# Antibody edits against a YkoF putative domain protein

The target is a thiamin/hydroxymethyl pyrimidine-binding YkoF putative domain-containing protein from Moorellaceae.

Target sequence: MMLACQLSLYPLGTAAYTPVIKEAVAALEQSGVEVEVNAMSTIIRGEEEAIWRAARQLFRVAADRGEAVLIMTVSNRCGCKVATG

Starting Fv, with heavy chain (HC) and light chain (LC) each numbered sequentially: VH: QVQLVQSGGGVVQPRRSLRLSCAASGFTFSKSNMHWVRQAPGKGLEWVAVILRVLGSEYYADSVKGRFTVSRDNSKNTLYLQMNSLRAEDTSVYYCARTNYIINTETGKAELSATWGQGTLVTVSS VL: QPVLTQPPSASGSPGQRVTISCSGSSSNIGAFGVNWYQQLPGTAPKLLIYSDNKRPSGVPDRFSGSKSGTSASLAISGLQSEDEAVYYCAAGHLDLSKFSVFGGGTKLTVL

Predicted structure:
């Protein structure tokens, strides 16, 4: 089952925010999902198990550095396949 | 077609510098993660550097950190590796490579797009 | 030294099944998908398997991959003479100074 997932990651505390985000995104890029980053959010698309593993790994990178919040919006309406025209 | 065409190799003396180029076509270069991977003669593959499309992040293997710089020029669709303070152990074939997970809109599946350049030999000898 | 461990060589006769192992750690194979590359003599590597067990378009289904814990395996069934090559496993890495790690390569000989 193909999923689309919007991710927003919020490291908490006084730790440097940008290095944590950079590391988390670097891990995400290796997680077997399509990654789309824009000014408002990060969207990932992929097979269900790859999406859950990618999100778990993303959060773990941040959590190993301190407290964090991850907000996920998950849909099975992936938009991954172009309708035949 | 997706292509990576490399140039800039050659024979150089130790402690000198060299810049490798990797010209891209057939894909959106600015949205791609680009790597340098090298292979010493008769040896295996060794990752050297990456420049990510996101945040412009650059990462380097410890063996080259501080001496090599990866960069990209999106207006020219070209990846570069600036190699300074070259050592004999840097002698290798250098490959540029693109890796991204992309949804194939015909199948609806996530696929790894992995493309390698033809390789450029760098020989460091005195 | 390569971060991932592969046997340096493997062999088989035409039609046989050969497996190539790849051993890593929780920081690489345990955290990220495993890719396999085929390198024919004098050529650039070619992607053979990605995300542990997936084949790119154009790769025959006699090539298959698997992963268990921190180890991975490439299997080649119906071995053919053109399969003679060096095979590398690769994975991501949690340490960004390593980012992408490779095995030492396995030279496959078809007898």
């Amino acid at each position: 089952m193909m999923l689309a997932c919007q991710l927003s990651l919020y490291p908490l505390g006084t730790a440097a925010y940008t290095p944590v985000i950079k590391e988390a995104v670097a891990a995400l890029e290796q997680s077997g999902v399509e990654v789309e980053v824009n000014a408002m959010s990060t969207i990932i698309r992929g097979e269900e198990e790859a999406i859950w593993r990618a999100a778990r790994q993303l959060f773990r990178v941040a959590a190993d550095r301190g407290e964090a919040v991850l907000i996920m919006t998950v849909s099975n309406r992936c938009g991954c396949k172009v309708a035949t025209g | 077609q997706v292509q990576l065409v490399q140039s800039g190799g050659g024979v150089v003396q130790p402690r000198r510098s060299l810049r490798l180029s990797c010209a891209a076509s057939g894909f959106t270069f600015s949205k791609s993660n680009m790597h340098w991977v090298r292979q010493a003669p008769g040896k295996g593959l060794e990752w050297v550097a990456v420049i990510l499309r996101v945040l412009g992040s650059e990462y380097y293997a410890d063996s080259v950190k501080g001496r090599f710089t990866v960069s990209r020029d999106n207006s020219k669709n070209t990846l570069y590796l600036q190699m300074n303070s070259l050592r004999a152990e840097d002698t290798s074939v250098y490959y540029c490579a693109r890796t991204n997970y992309i949804i194939n809109t015909e199948t609806g599946k996530a696929e790894l797009s992995a493309t390698w350049g033809q390789g450029t030999l760098v020989t460091v000898s005195s | 030294q390569p971060v991932l461990t592969q046997p340096p060589s493997a062999s088989g006769s035409p039609g046989q099944r050969v497996t190539i192992s790849c051993s890593g750690s929780s920081s690489n194979i345990g955290a990220f998908g495993v890719n396999w590359y085929q390198q024919l003599p004098g050529t650039a590597p070619k992607l053979l398997i990605y995300s542990d067990n997936k084949r790119p378009s154009g790769v025959p289904d006699r090539f298959s991959g698997s992963k268990s814990g921190t180890s991975a395996s490439l299997a080649i069934s119906g071995l053919q003479s053109e399969d003679e090559a060096v095979y590398y496993c690769a994975a991501g890495h949690l340490d960004l100074s390593k980012f992408s790690v490779f095995g030492g390569g396995t030279k496959l000989t078809v007898l």

All structures and binding changes here are computed predictions, unconfirmed by measurement.

## HC T105S

HC T105 rests on target V82, and their backbones share a hydrogen bond. Does serine make the binder stick better?

Result: No, predicted binding stays about the same. S105 keeps both interactions, although LC F32 loses target A27. The threonine methyl seems dispensable.

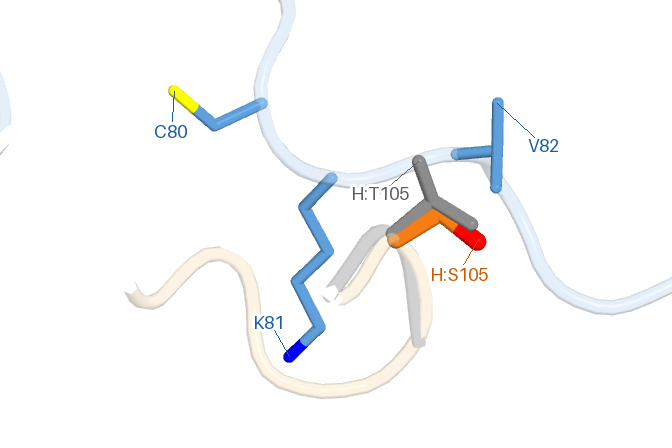
HC T105S near target C80, K81 and V82, with the old side chain gray, the new one orange and the target blue. Here and below, any dashes link polar atoms that lie close in one sampled model; the text follows the consensus of the predictions, so the two can differ.

## HC Y101V and LC F99Y

HC Y101 lies against target G32 and V33, and LC F99 against target Q30. Is this pair of edits neutral?

Result: Yes, it is predicted to be neutral. V101 keeps both contacts and adds target E34, while Y99 still meets Q30. Position 101 apparently needs no ring, though the edits could offset each other.

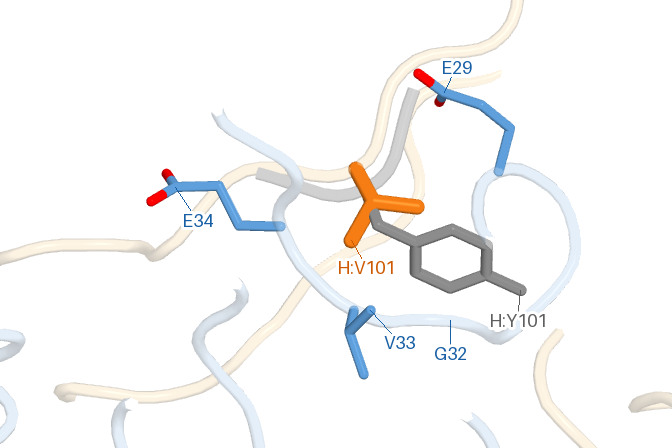
HC Y101V with target E29, G32, V33 and E34.

## LC F99H

Would histidine in place of LC F99, which contacts target Q30, be a step backward?

Result: Yes, predicted binding worsens sharply. No reliable pose emerges, so the new contacts are unknown. A smaller, more polar ring may be a poor substitute for this packing surface.

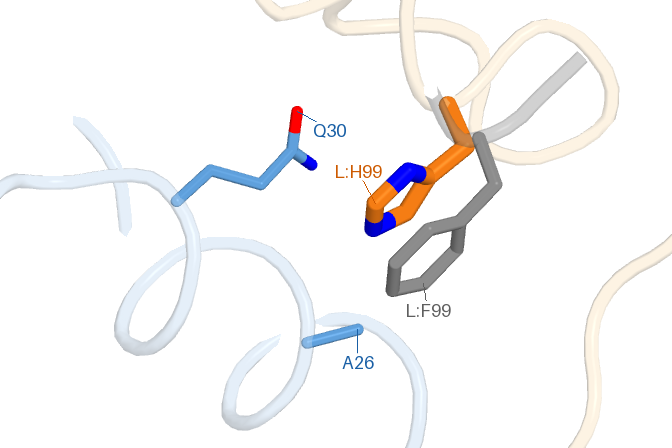
LC F99H with target A26 and Q30.

## HC N104H and LC F32P

HC N104 grazes target C80, while LC F32 covers target A27 and Q30. Is this mutant stronger, weaker or unchanged?

Result: Much weaker in the prediction, with no dependable pose. Proline removes an aromatic contact and may distort the loop, but neither edit is tested alone.

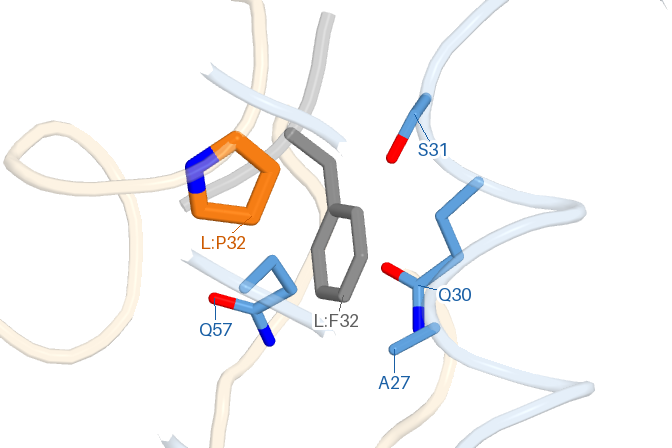
LC F32P with target A27, Q30, S31 and Q57.

## HC Y101F

This edit removes the hydroxyl from the ring against target G32 and V33. Is the mutant stronger or weaker than the working design?

Result: Neither; it is predicted to bind equivalently. F101 keeps both contacts, suggesting the hydroxyl adds little.

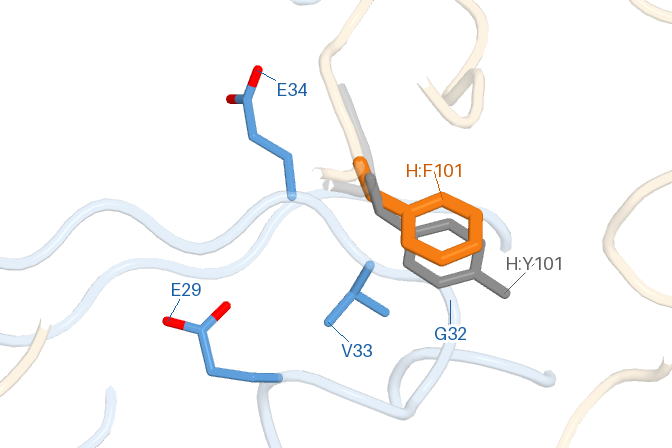
HC Y101F with target E29, G32, V33 and E34.

## HC Y101W and HC T105S

HC Y101 contacts target G32 and V33, and HC T105 holds target V82. Would tryptophan and serine here make a stronger or weaker candidate?

Result: Far weaker, the model suggests, and its pose is uncertain. Since T105S alone is neutral, the likelier cause is tryptophan, perhaps too bulky for this spot.

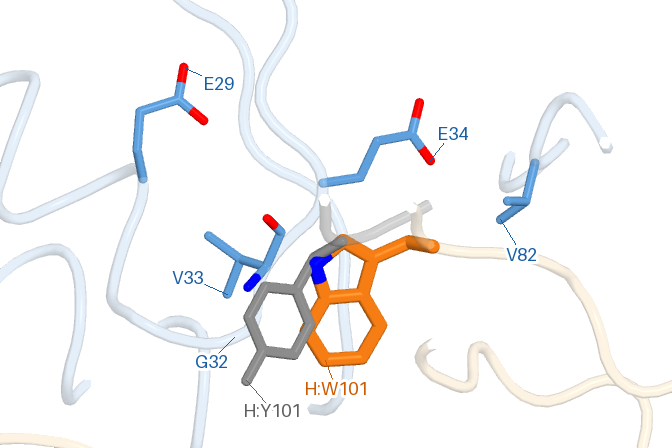
HC Y101W with target E29, G32, V33, E34 and V82.

## HC L55I

HC L55 leans on target K22. Does isoleucine improve binding?

Result: No, computed binding stays roughly where it was. I55 only brushes K22, so the leucine contact probably contributes little.

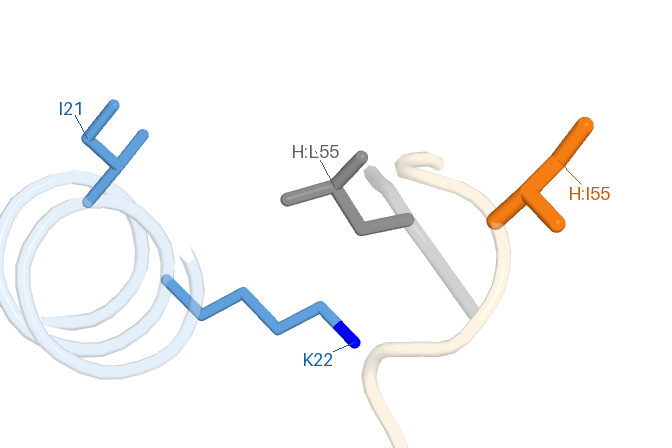
HC L55I with target I21 and K22.

## HC S57R

HC S57 makes only slight contact with target K22. Is arginine a neutral change?

Result: No, it is predicted to be detrimental. R57 presses against K22, and repulsion between their positive charges probably outweighs the added contact.

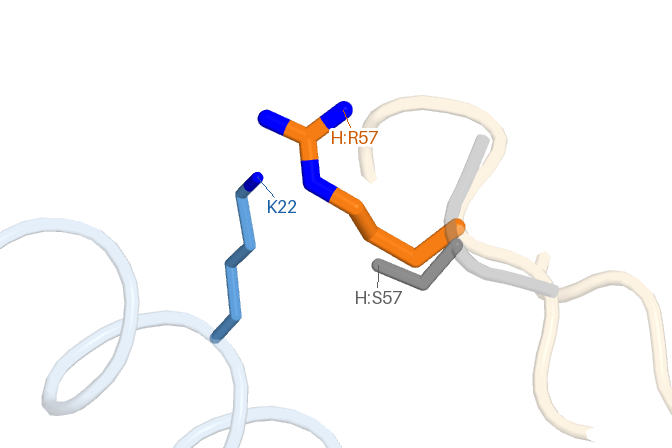
HC S57R with target K22.

## HC G108W

HC G108 sits at the fringe of target M2, C80 and K81. Would tryptophan set the binder back?

Result: Yes, modelled binding worsens. W108 settles against C80 and K81, but HC T105 loses its backbone hydrogen bond to target V82. The new packing apparently cannot repay that loss.

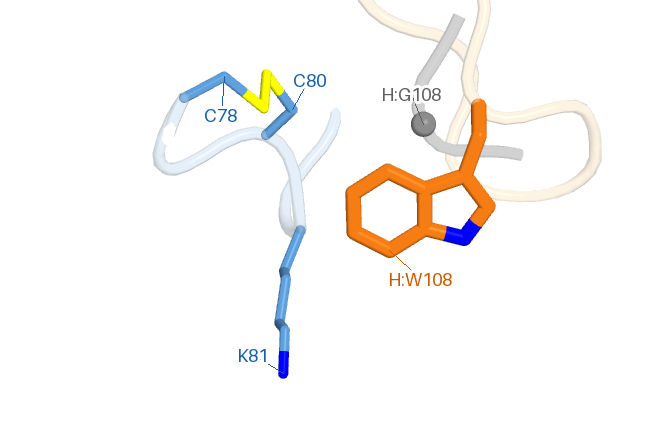
HC G108W with target C78, C80 and K81.

## HC G108N

Asparagine replaces the same glycine beside target M2, C80 and K81. Is the mutant stronger, weaker or unchanged?

Result: Weaker, by prediction. N108 only skims those residues, and HC T105 loses both its hydrogen bond and its packing with target V82. Two very different side chains break that bond, suggesting that CDR-H3 depends on glycine's small size or backbone freedom.

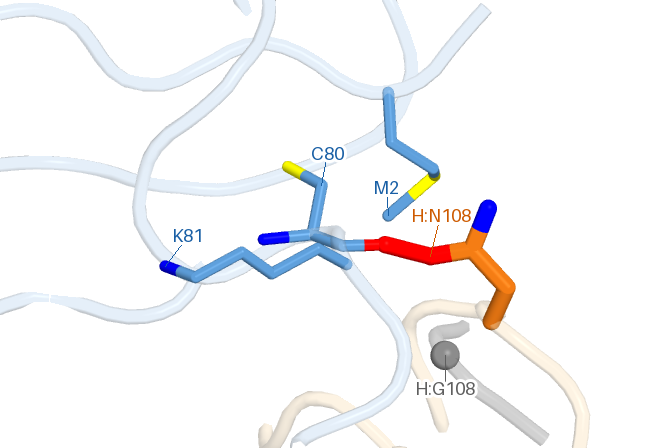
HC G108N with target M2, C80 and K81.

## HC L52D

HC L52 rests on A26 in a target helix. Is the aspartate mutant stronger or weaker than the working design?

Result: It is predicted to be much weaker, and no trustworthy pose is found. Burying a charge against alanine's methyl group would likely be costly.

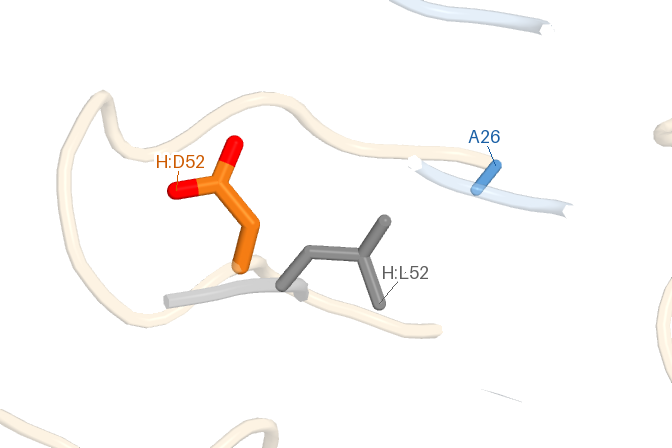
HC L52D laid onto the earlier design's pose, with target A26.

## LC F99S

Would serine in place of the ring against target Q30 give a stronger or weaker candidate?

Result: Far weaker, the computation indicates, without a settled pose. With histidine also unfavorable and tyrosine tolerated in a double mutant, this position seems to need a six-membered aromatic ring.

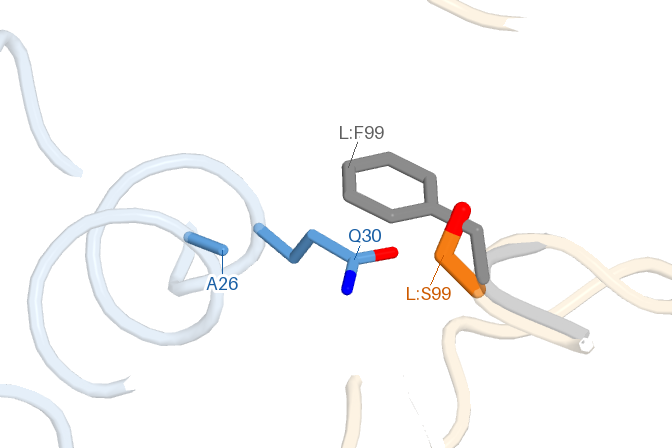
LC F99S laid onto the earlier design's pose, with target A26 and Q30.

## LC H93N

LC H93, in CDR-L3, just reaches target Q30. Does asparagine help the binder stick?

Result: Yes, predicted binding improves, and this mutant becomes the working design. The N93 backbone hydrogen-bonds to Q30, and LC L94 now meets target Q57. The smaller side chain may act indirectly, letting the loop settle against the target.

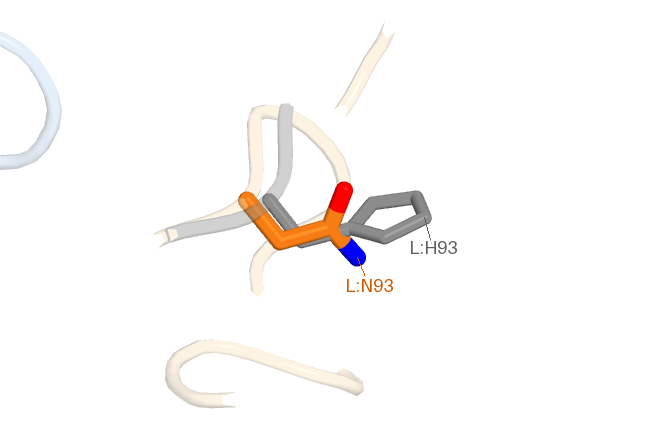
LC H93N, with no target residue close enough to be drawn.

## HC A110V and LC G33I

HC A110 lightly touches target M2, G32 and G46, while LC G33 has no consistent target contact. Are these edits neutral together?

Result: No, they are predicted to be beneficial, and both join the working design. I33 lies against target S31, and V110 adds glancing contacts with target E34 and R45. Meanwhile HC Y101 loses target V33, LC L94 loses target Q57, and LC K67 nears the like-charged target R53. Added nonpolar surface may outweigh these costs, but neither edit can be credited alone.

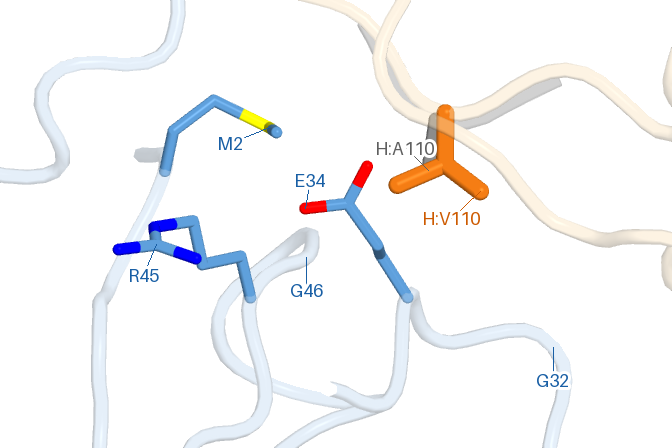
HC A110V with target M2, G32, E34, R45 and G46.

## HC I103F

HC I103 fits against target E34, R45 and C80, and its backbone hydrogen-bonds to E34. Would phenylalanine be a step backward?

Result: Yes, binding is expected to worsen. F103 keeps the bond and gains target M2, and HC V110 gains target V33. However, the R45 contact disappears and HC T105 lets go of target V82. The larger ring probably displaces the loop.

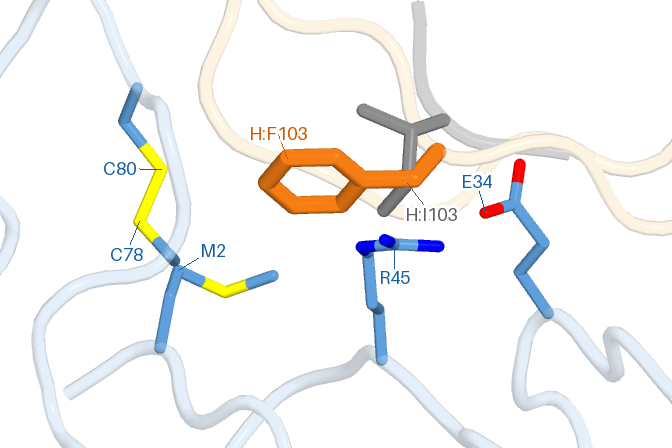
HC I103F with target M2, E34, R45, C78 and C80.

## HC L55Y

HC L55 packs only against target K22. Is the tyrosine mutant stronger, weaker or unchanged?

Result: Stronger in the prediction, so the edit enters the working design. Y55 spans target I21, K22 and V25. Its ring probably covers a nonpolar stretch of helix that leucine and isoleucine leave exposed.

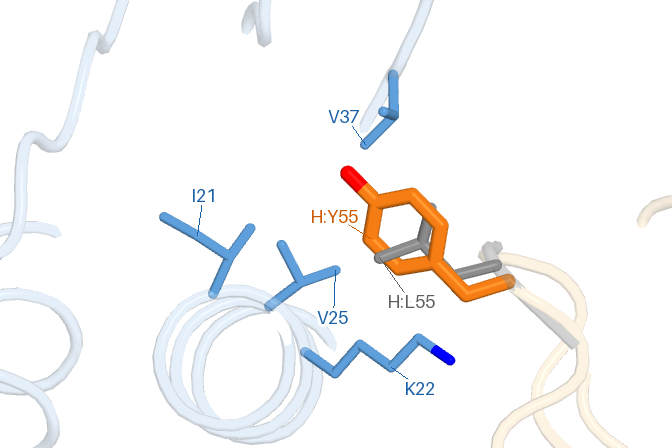
HC L55Y with target I21, K22, V25 and V37.

## HC I102G and HC T105S

HC I102 grazes target E34, and HC T105 holds target V82. Is this mutant stronger or weaker than the working design?

Result: Neither; predicted binding is equivalent, and the edits are not kept. G102 still grazes E34 and S105 retains both V82 interactions, suggesting the removed atoms contribute little.

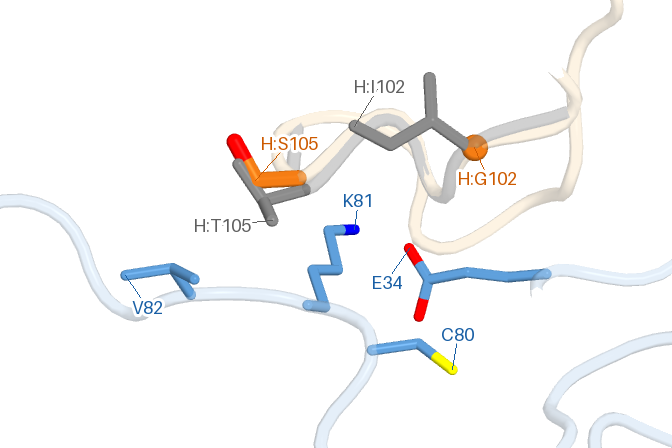
HC I102G and HC T105S with target E34, C80, K81 and V82.

## The final design

The best design carries HC L55Y, HC A110V, LC G33I and LC H93N. It is predicted to bind far better than the start, with a confidently modelled interface.

Final sequence: VH: QVQLVQSGGGVVQPRRSLRLSCAASGFTFSKSNMHWVRQAPGKGLEWVAVILRVYGSEYYADSVKGRFTVSRDNSKNTLYLQMNSLRAEDTSVYYCARTNYIINTETGKVELSATWGQGTLVTVSS VL: QPVLTQPPSASGSPGQRVTISCSGSSSNIGAFIVNWYQQLPGTAPKLLIYSDNKRPSGVPDRFSGSKSGTSASLAISGLQSEDEAVYYCAAGNLDLSKFSVFGGGTKLTVL

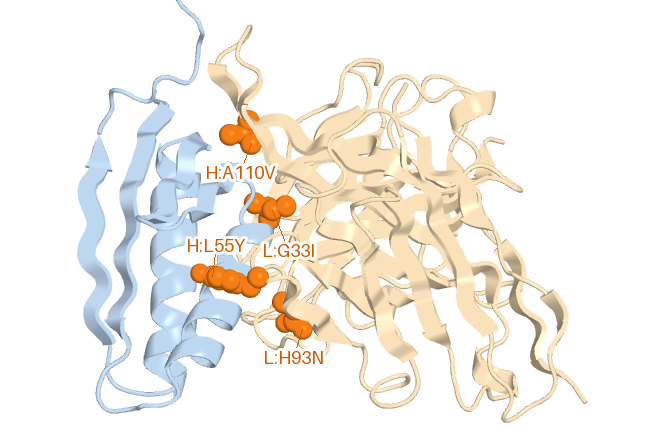
The final complex, with the target pale blue, the binder pale orange and the changed side chains as orange spheres.

## What this target wants

Along the target helix from I21 to Q30, the predictions favor nonpolar and aromatic cover: leucine at HC 52, tyrosine at HC 55, and phenylalanine or possibly tyrosine at LC 99. Asparagine is favored at LC 93, as is the pairing of LC I33 and HC V110, which end up against target S31 and V33.

The modelled polar anchors, never edited here, are HC N33 and R53 with target E29, and LC K54 with target E47. In CDR-H3, the predictions favor preserving the backbone bonds to target E34 and V82, with isoleucine at 103, threonine or serine at 105, and glycine at 108.

They disfavor aspartate at HC 52, arginine beside target K22, histidine or serine at LC 99, and extra bulk at HC 103, HC 108 and probably HC 101. New contacts do not appear to pay when they cost the bond to target V82.